# Fitting a nanobody to a PA2169 family four-helix bundle

The site on this PA2169 family four-helix-bundle protein is a helical surface where hydrophobic side chains lie among acids and bases. A partner must cover nonpolar atoms while compensating any charged group it takes out of water. Here that partner is a 125-residue nanobody.

Target sequence: MNNEEIITALNHLIEICKDGEYGFNECARHTSTSGLSQVLQLRAVASQRAADELQALVQEHGGTPERHGSLIGAVHRGWVTVRSGLSSNDDLAMLEECERGEDRAEREYGKALGLELPEPVREVVIRQYESLISHHDQIRSLRDMRKAA

Starting nanobody: EVQLVESGGGLVQPGGSLRLSCAASGVTSSDNIMGWFRQAPGKGREFVATHVLRSSSGRTNYADSVKGRFTISRDNAGNSVYLQMNSLRAEDTAVYYCLFIRRSSGYGAARAQYWGQGTQVTVSS

Backbone model:
């Protein structure tokens, strides 16, 4: 892959991370359960940190890092419900929204692994993918617990 | 060292079915990610499906172009991954590659990505 292709792939993942940062923060704001709010806030911080790391890689490859998520009017196929105004007292709906966002992020990281990324870049993307999978498992477990209740 | 062997490719008519298999050897962890990618002539390598083994409940993801037609699955030992491809279309013609990713048990361990040799799938009347 040339640098332009690498930069394009990284900027796409940055967009995914910034969308997640926004989505998890919004979900955290709309839940009345303080323990859940804290979990979602930590996930938003993790998304921000992941974006920061990818932005540094873009700069190392001579690119201009993406600084924002998707266009404001298109929050993002996995975070649509957050934009449409979730009820603050529906933790199950909140967790289902979070899982949709994690599904999309996991899929887009998976797509990036099919690219012929340079080893230092690939190592970062794999590590972030593994972290995303672990957090997705946590969100899914919390949602499933609420469905069973 | 992980080695991947794909099989099950071939020539099939539109609307037909094929089942791809990928056997992984040299696997020392039961916690891994396996998947399928494909490369059509003159195109880049395209995501098809992934399966996360032995995370909390097992999870699959599919490209939008194959949802409802393709199903990824694993054997009980988790060393093989399968792709059941139904309702095949001409645009599914590609070399299909198996992907294996060892989930690291620590930050010093090698996070290794392995690819198979590919198996040709041709959908033609």
């Amino acid at each position: 892959m040339n640098n332009e292709e690498i930069i394009t792939a990284l900027n796409h993942l940055i967009e995914i991370c910034k969308d997640g940062e926004y989505g998890f923060n919004e979900c955290a704001r709309h839940t009345s359960t303080s323990g859940l709010s804290q979990v979602l806030q930590l996930r938003a911080v993790a998304s921000q940190r992941a974006a920061d790391e990818l932005q540094a890689l873009v700069q190392e490859h001579g690119g201009t890092p993406e600084r924002h998520g998707s266009l404001i009017g298109a929050v993002h196929r996995g975070w649509v419900t957050v934009r449409s105004g979730l009820s603050s007292n529906d933790d199950l709906a909140m967790l289902e929204e979070c899982e949709r966002g994690e599904d999309r992020a996991e899929r887009e990281y998976g797509k990036a692994l099919g690219l012929e990324l340079p080893e230092p870049v690939r190592e970062v993307v794999i590590r972030q993918y593994e972290s995303l999978i672990s957090h997705h498992d946590q969100i899914r477990s919390l949602r499933d617990m609420r469905k069973a209740a | 060292e992980v080695q991947l062997v794909e099989s099950g490719g071939g020539l099939v008519q539109p609307g037909g079915s094929l089942r791809l298999s990928c056997a992984a050897s040299g696997v020392t962890s039961s916690d891994n990610i396996m998947g399928w990618f494909r490369q059509a002539p003159g195109k880049g390598r395209e995501f098809v499906a992934t399966h996360v083994l032995r995370s909390s409940s097992g999870r699959t993801n599919y490209a939008d172009s194959v949802k409802g037609r393709f199903t990824i699955s694993r054997d009980n030992a988790g060393n093989s991954v399968y792709l059941q491809m139904n309702s095949l279309r001409a645009e599914d013609t590609a070399v299909y590659y198996c992907l294996f990713i060892r989930r690291s048990s620590g930050y010093g361990a090698a996070r290794a990505q392995y690819w198979g040799q590919g198996t040709q799938v041709t959908v033609s009347s």

All structures and outcomes below come from computational prediction, with nothing measured in a laboratory. Numbering runs sequentially along each chain, not by an antibody scheme. Each design is made from, and compared with, the best so far, called the reference. Substitutions always refer to the nanobody.

## Arginine 59 to aspartate, tyrosine 107 to histidine

With both substitutions, binding is expected to fall far below that of the starting reference. In CDR2, Arg59 forms salt bridges with target Glu106 and Asp137, while Tyr107 in CDR3 has no steady contact. The variant cannot be placed reliably. An acid between two acids is the likely problem, although neither change is isolated.

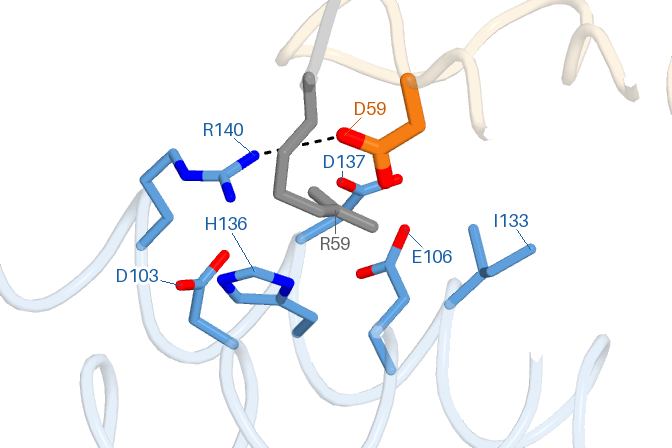
Arginine 59 to aspartate, old side chain gray and new orange, with target residues including Glu106 and Asp137 in blue. In every panel, a dashed line is a polar contact in that particular model; the discussion ignores those that don't recur across predictions.

## Tyrosine 107 to tryptophan, arginine 111 to serine

This pair within CDR3 strongly disfavors predicted binding. Neither original residue touches the target steadily in the reference, so the contacts do not explain why the variant loses a dependable pose.

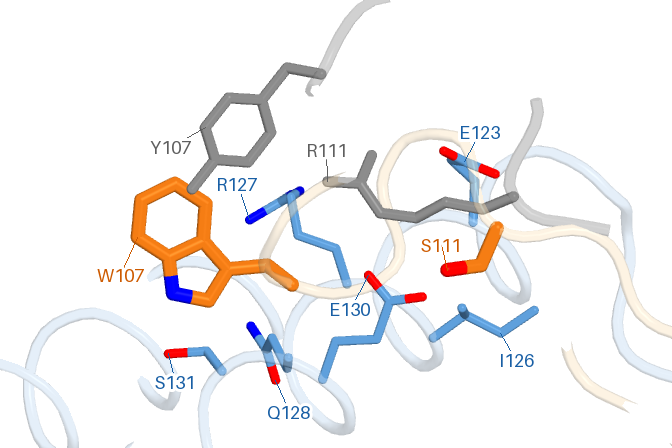
Tyrosine 107 to tryptophan and arginine 111 to serine, overlaid on the earlier pose near target Ile126, Arg127 and Glu130.

## Arginine 103 to phenylalanine, glutamine 113 to leucine

The double variant shows better predicted binding and becomes the reference. Nanobody position 103 gives up a hydrogen bond to target Ser134 and lays a ring against Glu130 and Ile133. Position 113 trades a hydrogen bond to the backbone of the target's own Leu113 for packing against that residue, still touching Ile126.

Nanobody Arg54 and Ser104 also gain hydrogen bonds to target Ser134 and Glu130, respectively. Better coverage of nonpolar surface plausibly underlies the gain.

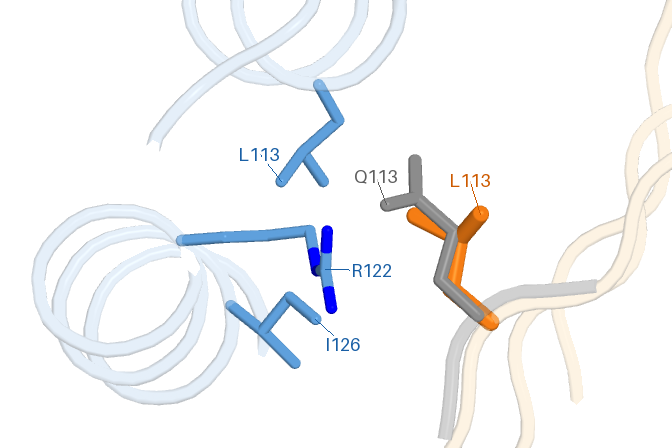
Glutamine 113 to leucine, with target Leu113, Arg122 and Ile126.

## Arginine 111 to phenylalanine, leucine 113 to isoleucine

Predicted affinity for this pair is sharply down. In the new reference, nanobody Arg111 lies against target Ile126 and Arg127 and pairs with Glu130, while nanobody Leu113 meets target Leu113 and Ile126. No trustworthy pose remains, and the lost charge, the branching of isoleucine near the backbone, or both could be responsible.

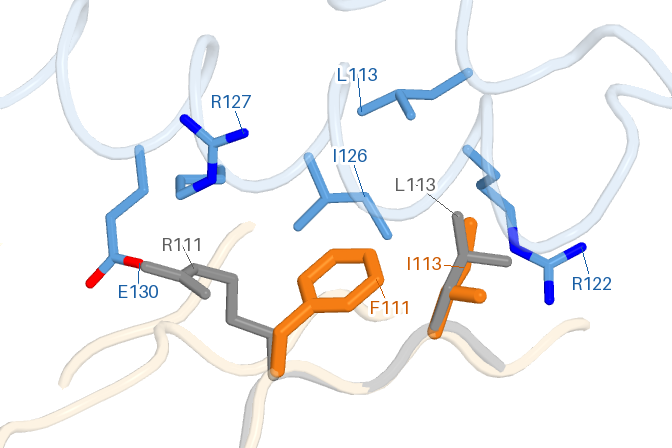
Arginine 111 to phenylalanine and leucine 113 to isoleucine, overlaid on the earlier pose near target Leu113, Ile126 and Glu130.

## Arginine 59 to glutamate, phenylalanine 103 to leucine

Applied together, these substitutions yield a much looser predicted binder, with no settled placement. Glutamate would face target Glu106 and Asp137, the arginine's former partners, and leucine removes the ring from target Ile133. Charge repulsion is a reasonable suspect, but its share is unknown.

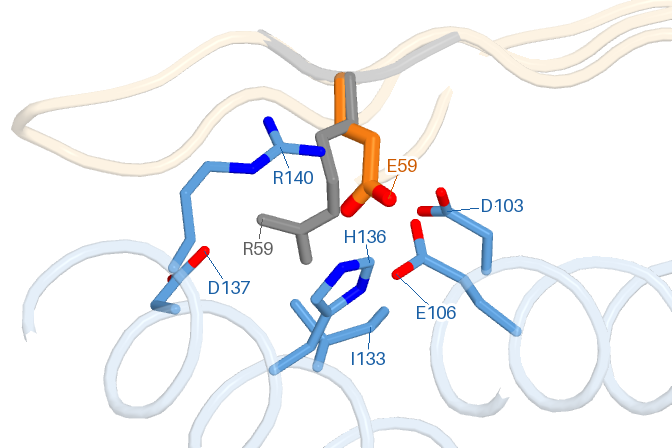
Arginine 59 to glutamate, overlaid on the earlier pose near target Glu106, His136 and Asp137.

## Arginine 54 to isoleucine

Once isoleucine is introduced, binding is expected to decrease greatly. Nanobody Arg54 hydrogen-bonds to target Ser134 and forms a salt bridge with Asp137. A hydrocarbon can do neither, which may be why the pose becomes uncertain.

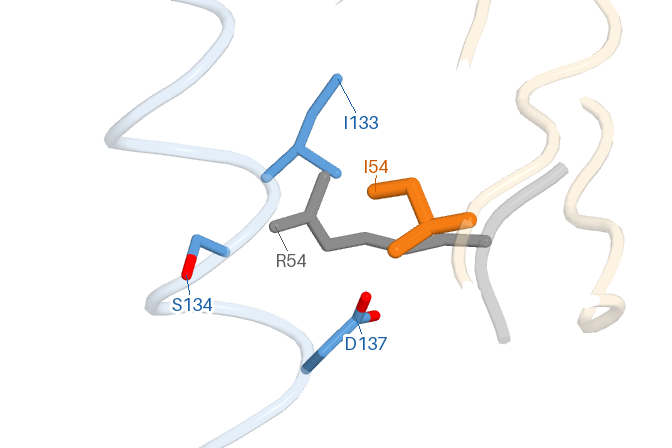
Arginine 54 to isoleucine, with target Ile133, Ser134 and Asp137.

## Alanine 109 to glycine

This substitution within CDR3 has a roughly neutral influence on predicted binding and is not kept. Neither residue makes a steady target contact, and the accompanying shifts in CDR2 contacts appear to matter little overall.

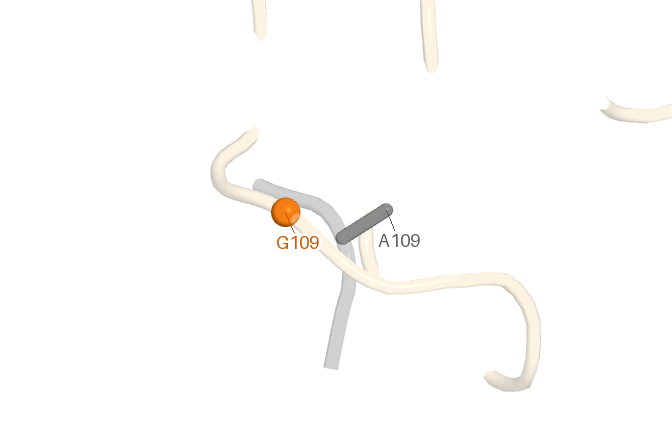
Alanine 109 to glycine, with no target residue near enough to draw.

## Serine 104 to alanine

The alanine variant shows essentially unchanged predicted binding, so serine stays. The side-chain hydrogen bond to target Glu130 disappears while the backbone one persists, suggesting that the hydroxyl is dispensable.

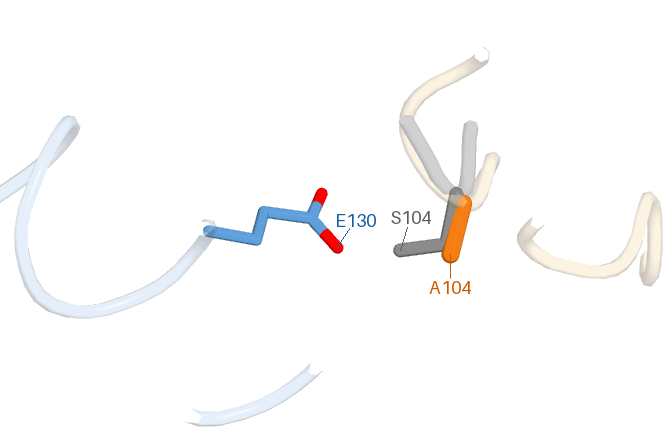
Serine 104 to alanine, with target Glu130.

## Arginine 111 to tyrosine

Predicted affinity is about flat, and arginine is retained. Tyrosine loses the salt bridge to target Glu130 but stays on Ile126, reaches Arg122 and Glu123, and hydrogen-bonds to Glu119. These contacts seem to compensate, so a positive charge is not essential here.

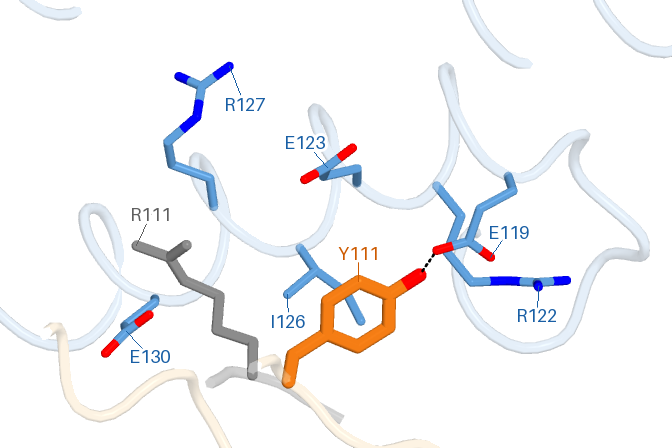
Arginine 111 to tyrosine, with target Glu119, Arg122, Glu123, Ile126 and Glu130.

## Phenylalanine 103 to tyrosine, arginine 111 to glutamate

Applied to the reference, this pair yields a far looser predicted binder whose position is unresolved. Both original residues contact target Glu130. Glutamate could turn attraction into repulsion, and tyrosine brings a hydroxyl to the ring that covers target Ile133, but their effects cannot be separated.

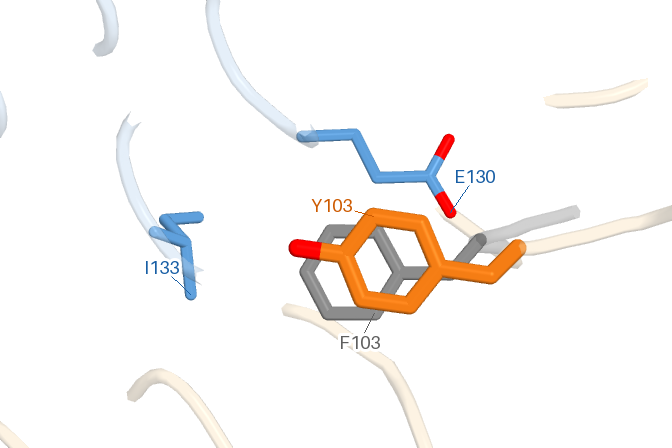
Phenylalanine 103 to tyrosine, overlaid on the earlier pose near target Glu130 and Ile133.

## Phenylalanine 103 to lysine, leucine 113 to phenylalanine

With these two changes, binding is expected to drop steeply. Lysine only grazes target Glu130 and no longer covers Ile133. The new phenylalanine keeps target Ile126 but meets Arg122 instead of target Leu113, and hydrogen bonds from nanobody Arg54 and Ser104 are lost. Both positions surrender nonpolar contacts, so either may contribute.

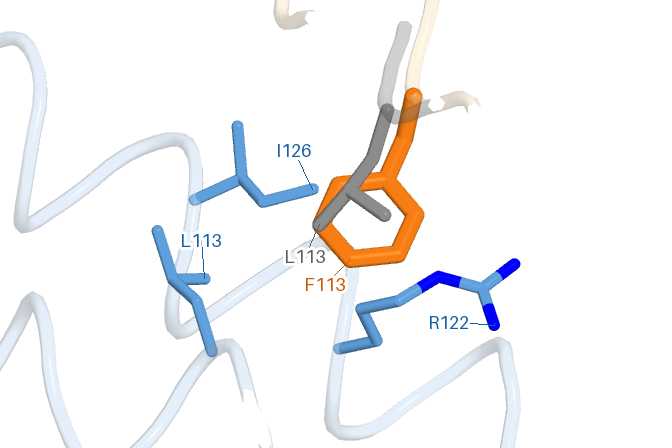
Leucine 113 to phenylalanine, with target Leu113, Arg122 and Ile126.

## Phenylalanine 103 to arginine

Restoring the starting arginine strongly disfavors predicted binding. It hydrogen-bonds to target Ser134 and the Glu130 backbone, but the packing against Glu130 and Ile133 is gone. This single reversal isolates the value of the phenylalanine, whose broad nonpolar face apparently offers more than those hydrogen bonds.

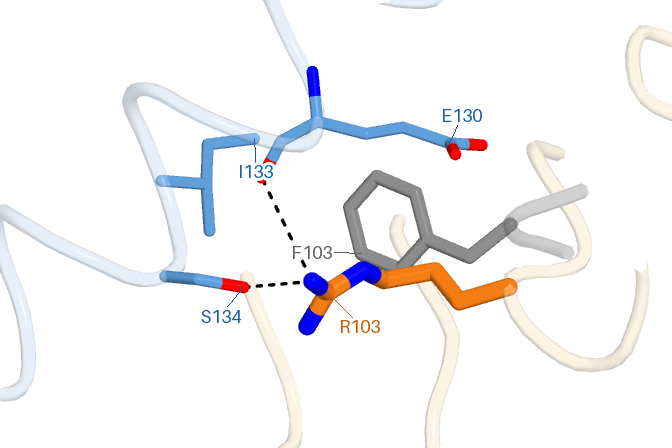
Phenylalanine 103 to arginine, with target Glu130, Ile133 and Ser134.

## Arginine 111 to aspartate

The aspartate variant shows much poorer predicted binding. The short acid makes no lasting contact, forfeiting both the packing on target Ile126 and Arg127 and the bridge to Glu130. Since tyrosine is tolerated, the likely causes are inadequate reach and a negative charge near target acids.

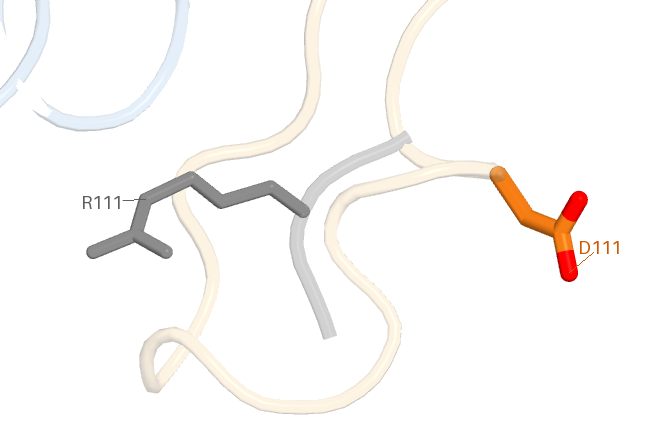
Arginine 111 to aspartate, with the old binder overlaid on the new pose and no target residue near enough to draw.

## Isoleucine 101 to leucine

Predicted affinity is up, and this design becomes the reference. Isoleucine touches target Tyr129, whereas leucine also reaches Ile126. Nanobody Phe37 and Leu99 now meet target Leu113, although nanobody Leu113 loses that contact. Moving the branch one carbon outward seems to improve the fit at the same size.

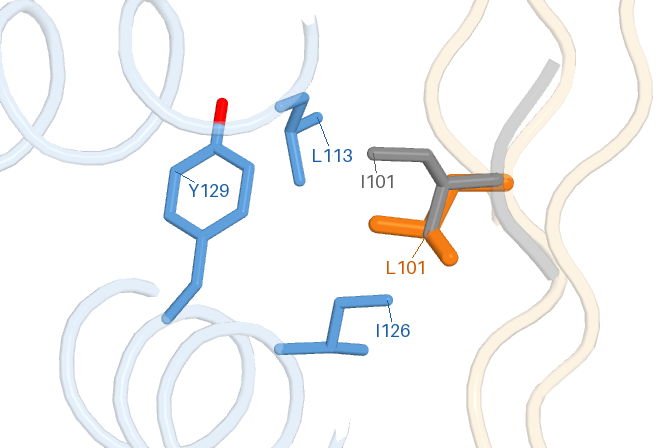
Isoleucine 101 to leucine, with target Leu113, Ile126 and Tyr129.

## Arginine 59 to phenylalanine

This substitution yields a much looser predicted binder that lacks a reliable pose. Phenylalanine supplies bulk but cannot reproduce the salt bridges to target Glu106 and Asp137, or the hydrogen bonds to His136 and the Ile133 backbone. Losing this network appears costly even without charge reversal.

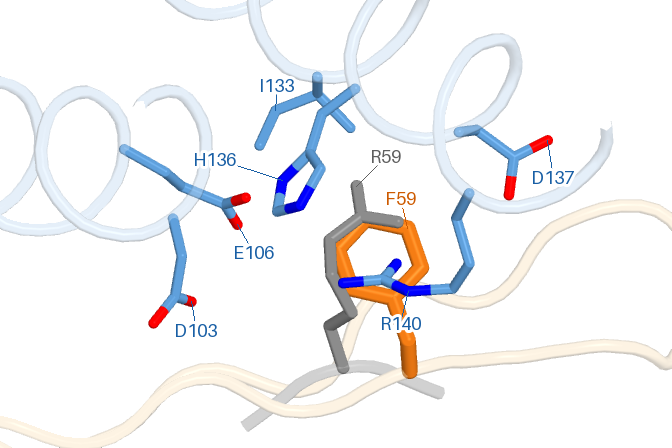
Arginine 59 to phenylalanine, with target Glu106, Ile133, His136 and Asp137.

## Arginine 54 to glutamate, phenylalanine 103 to tyrosine

Once both are made, binding is expected to decrease sharply, and no convincing complex forms in the model. Glutamate may repel target Asp137, the arginine's former partner. Tyrosine again accompanies a charge reversal, so its own effect remains unknown.

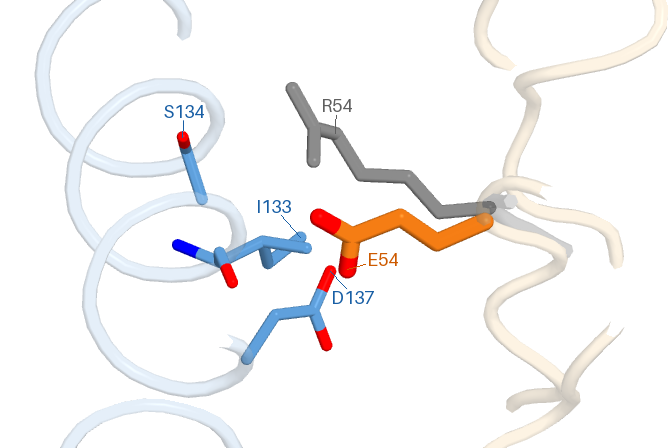
Arginine 54 to glutamate, overlaid on the earlier pose near target Ser134 and Asp137.

## Isoleucine 33 to threonine

This substitution within CDR1 favors predicted binding and is carried forward. Threonine gives up contact with target Ile133 but stays against Tyr129 and adds a hydrogen bond to it. Nanobody Phe103 now touches Tyr129 too. The smaller, polar residue may both satisfy the tyrosine and make room for the ring.

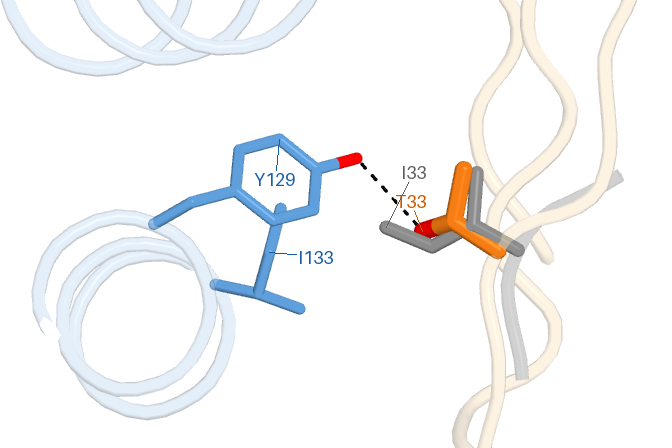
Isoleucine 33 to threonine, with target Tyr129 and Ile133.

## Leucine 101 to methionine

The methionine variant shows about the same predicted binding, and leucine stays. Both side chains contact target Leu113, Ile126 and Tyr129, consistent with a place for a nonpolar residue that does not branch near the backbone.

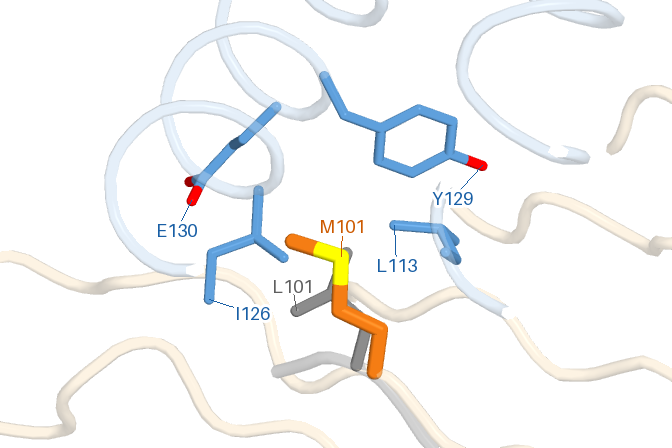
Leucine 101 to methionine, with target Leu113, Ile126 and Tyr129.

## What the site asks of a binder

The best design carries isoleucine 33 to threonine, isoleucine 101 to leucine, arginine 103 to phenylalanine and glutamine 113 to leucine. It is predicted to bind far better than the start, with a confidently modelled interface.

Final nanobody: EVQLVESGGGLVQPGGSLRLSCAASGVTSSDNTMGWFRQAPGKGREFVATHVLRSSSGRTNYADSVKGRFTISRDNAGNSVYLQMNSLRAEDTAVYYCLFLRFSSGYGAARALYWGQGTQVTVSS

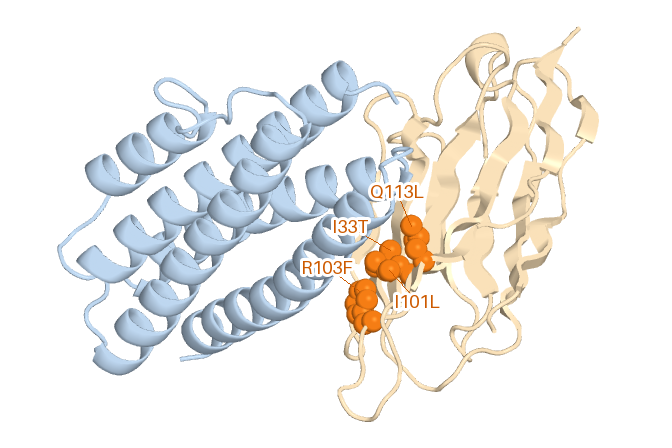
The final complex, target pale blue and nanobody pale orange, with side chains that differ from the start as orange spheres.

The predictions favor nonpolar cover over target Leu113, Ile126, Tyr129 and Ile133. On the nanobody, that means phenylalanine at 103 and leucine or methionine at 101, with threonine at 33 as a hydrogen-bond partner for the tyrosine. Leucine at 113 fits this pattern but is never tested alone. Framework residues Phe37, Phe47 and Trp115 extend the contact around target Lys111 and Gly114 and are never varied.

They also favor arginines at nanobody 54 and 59, both facing target Asp137, with the latter reaching Glu106. Position 111 suits a long side chain with a polar tip, either arginine or tyrosine, while 104 and 109 tolerate trimming. The changes to avoid, by these predictions, are nonpolar residues and probably acids at 54 or 59, an acid at 111, and a basic residue in place of the ring at 103.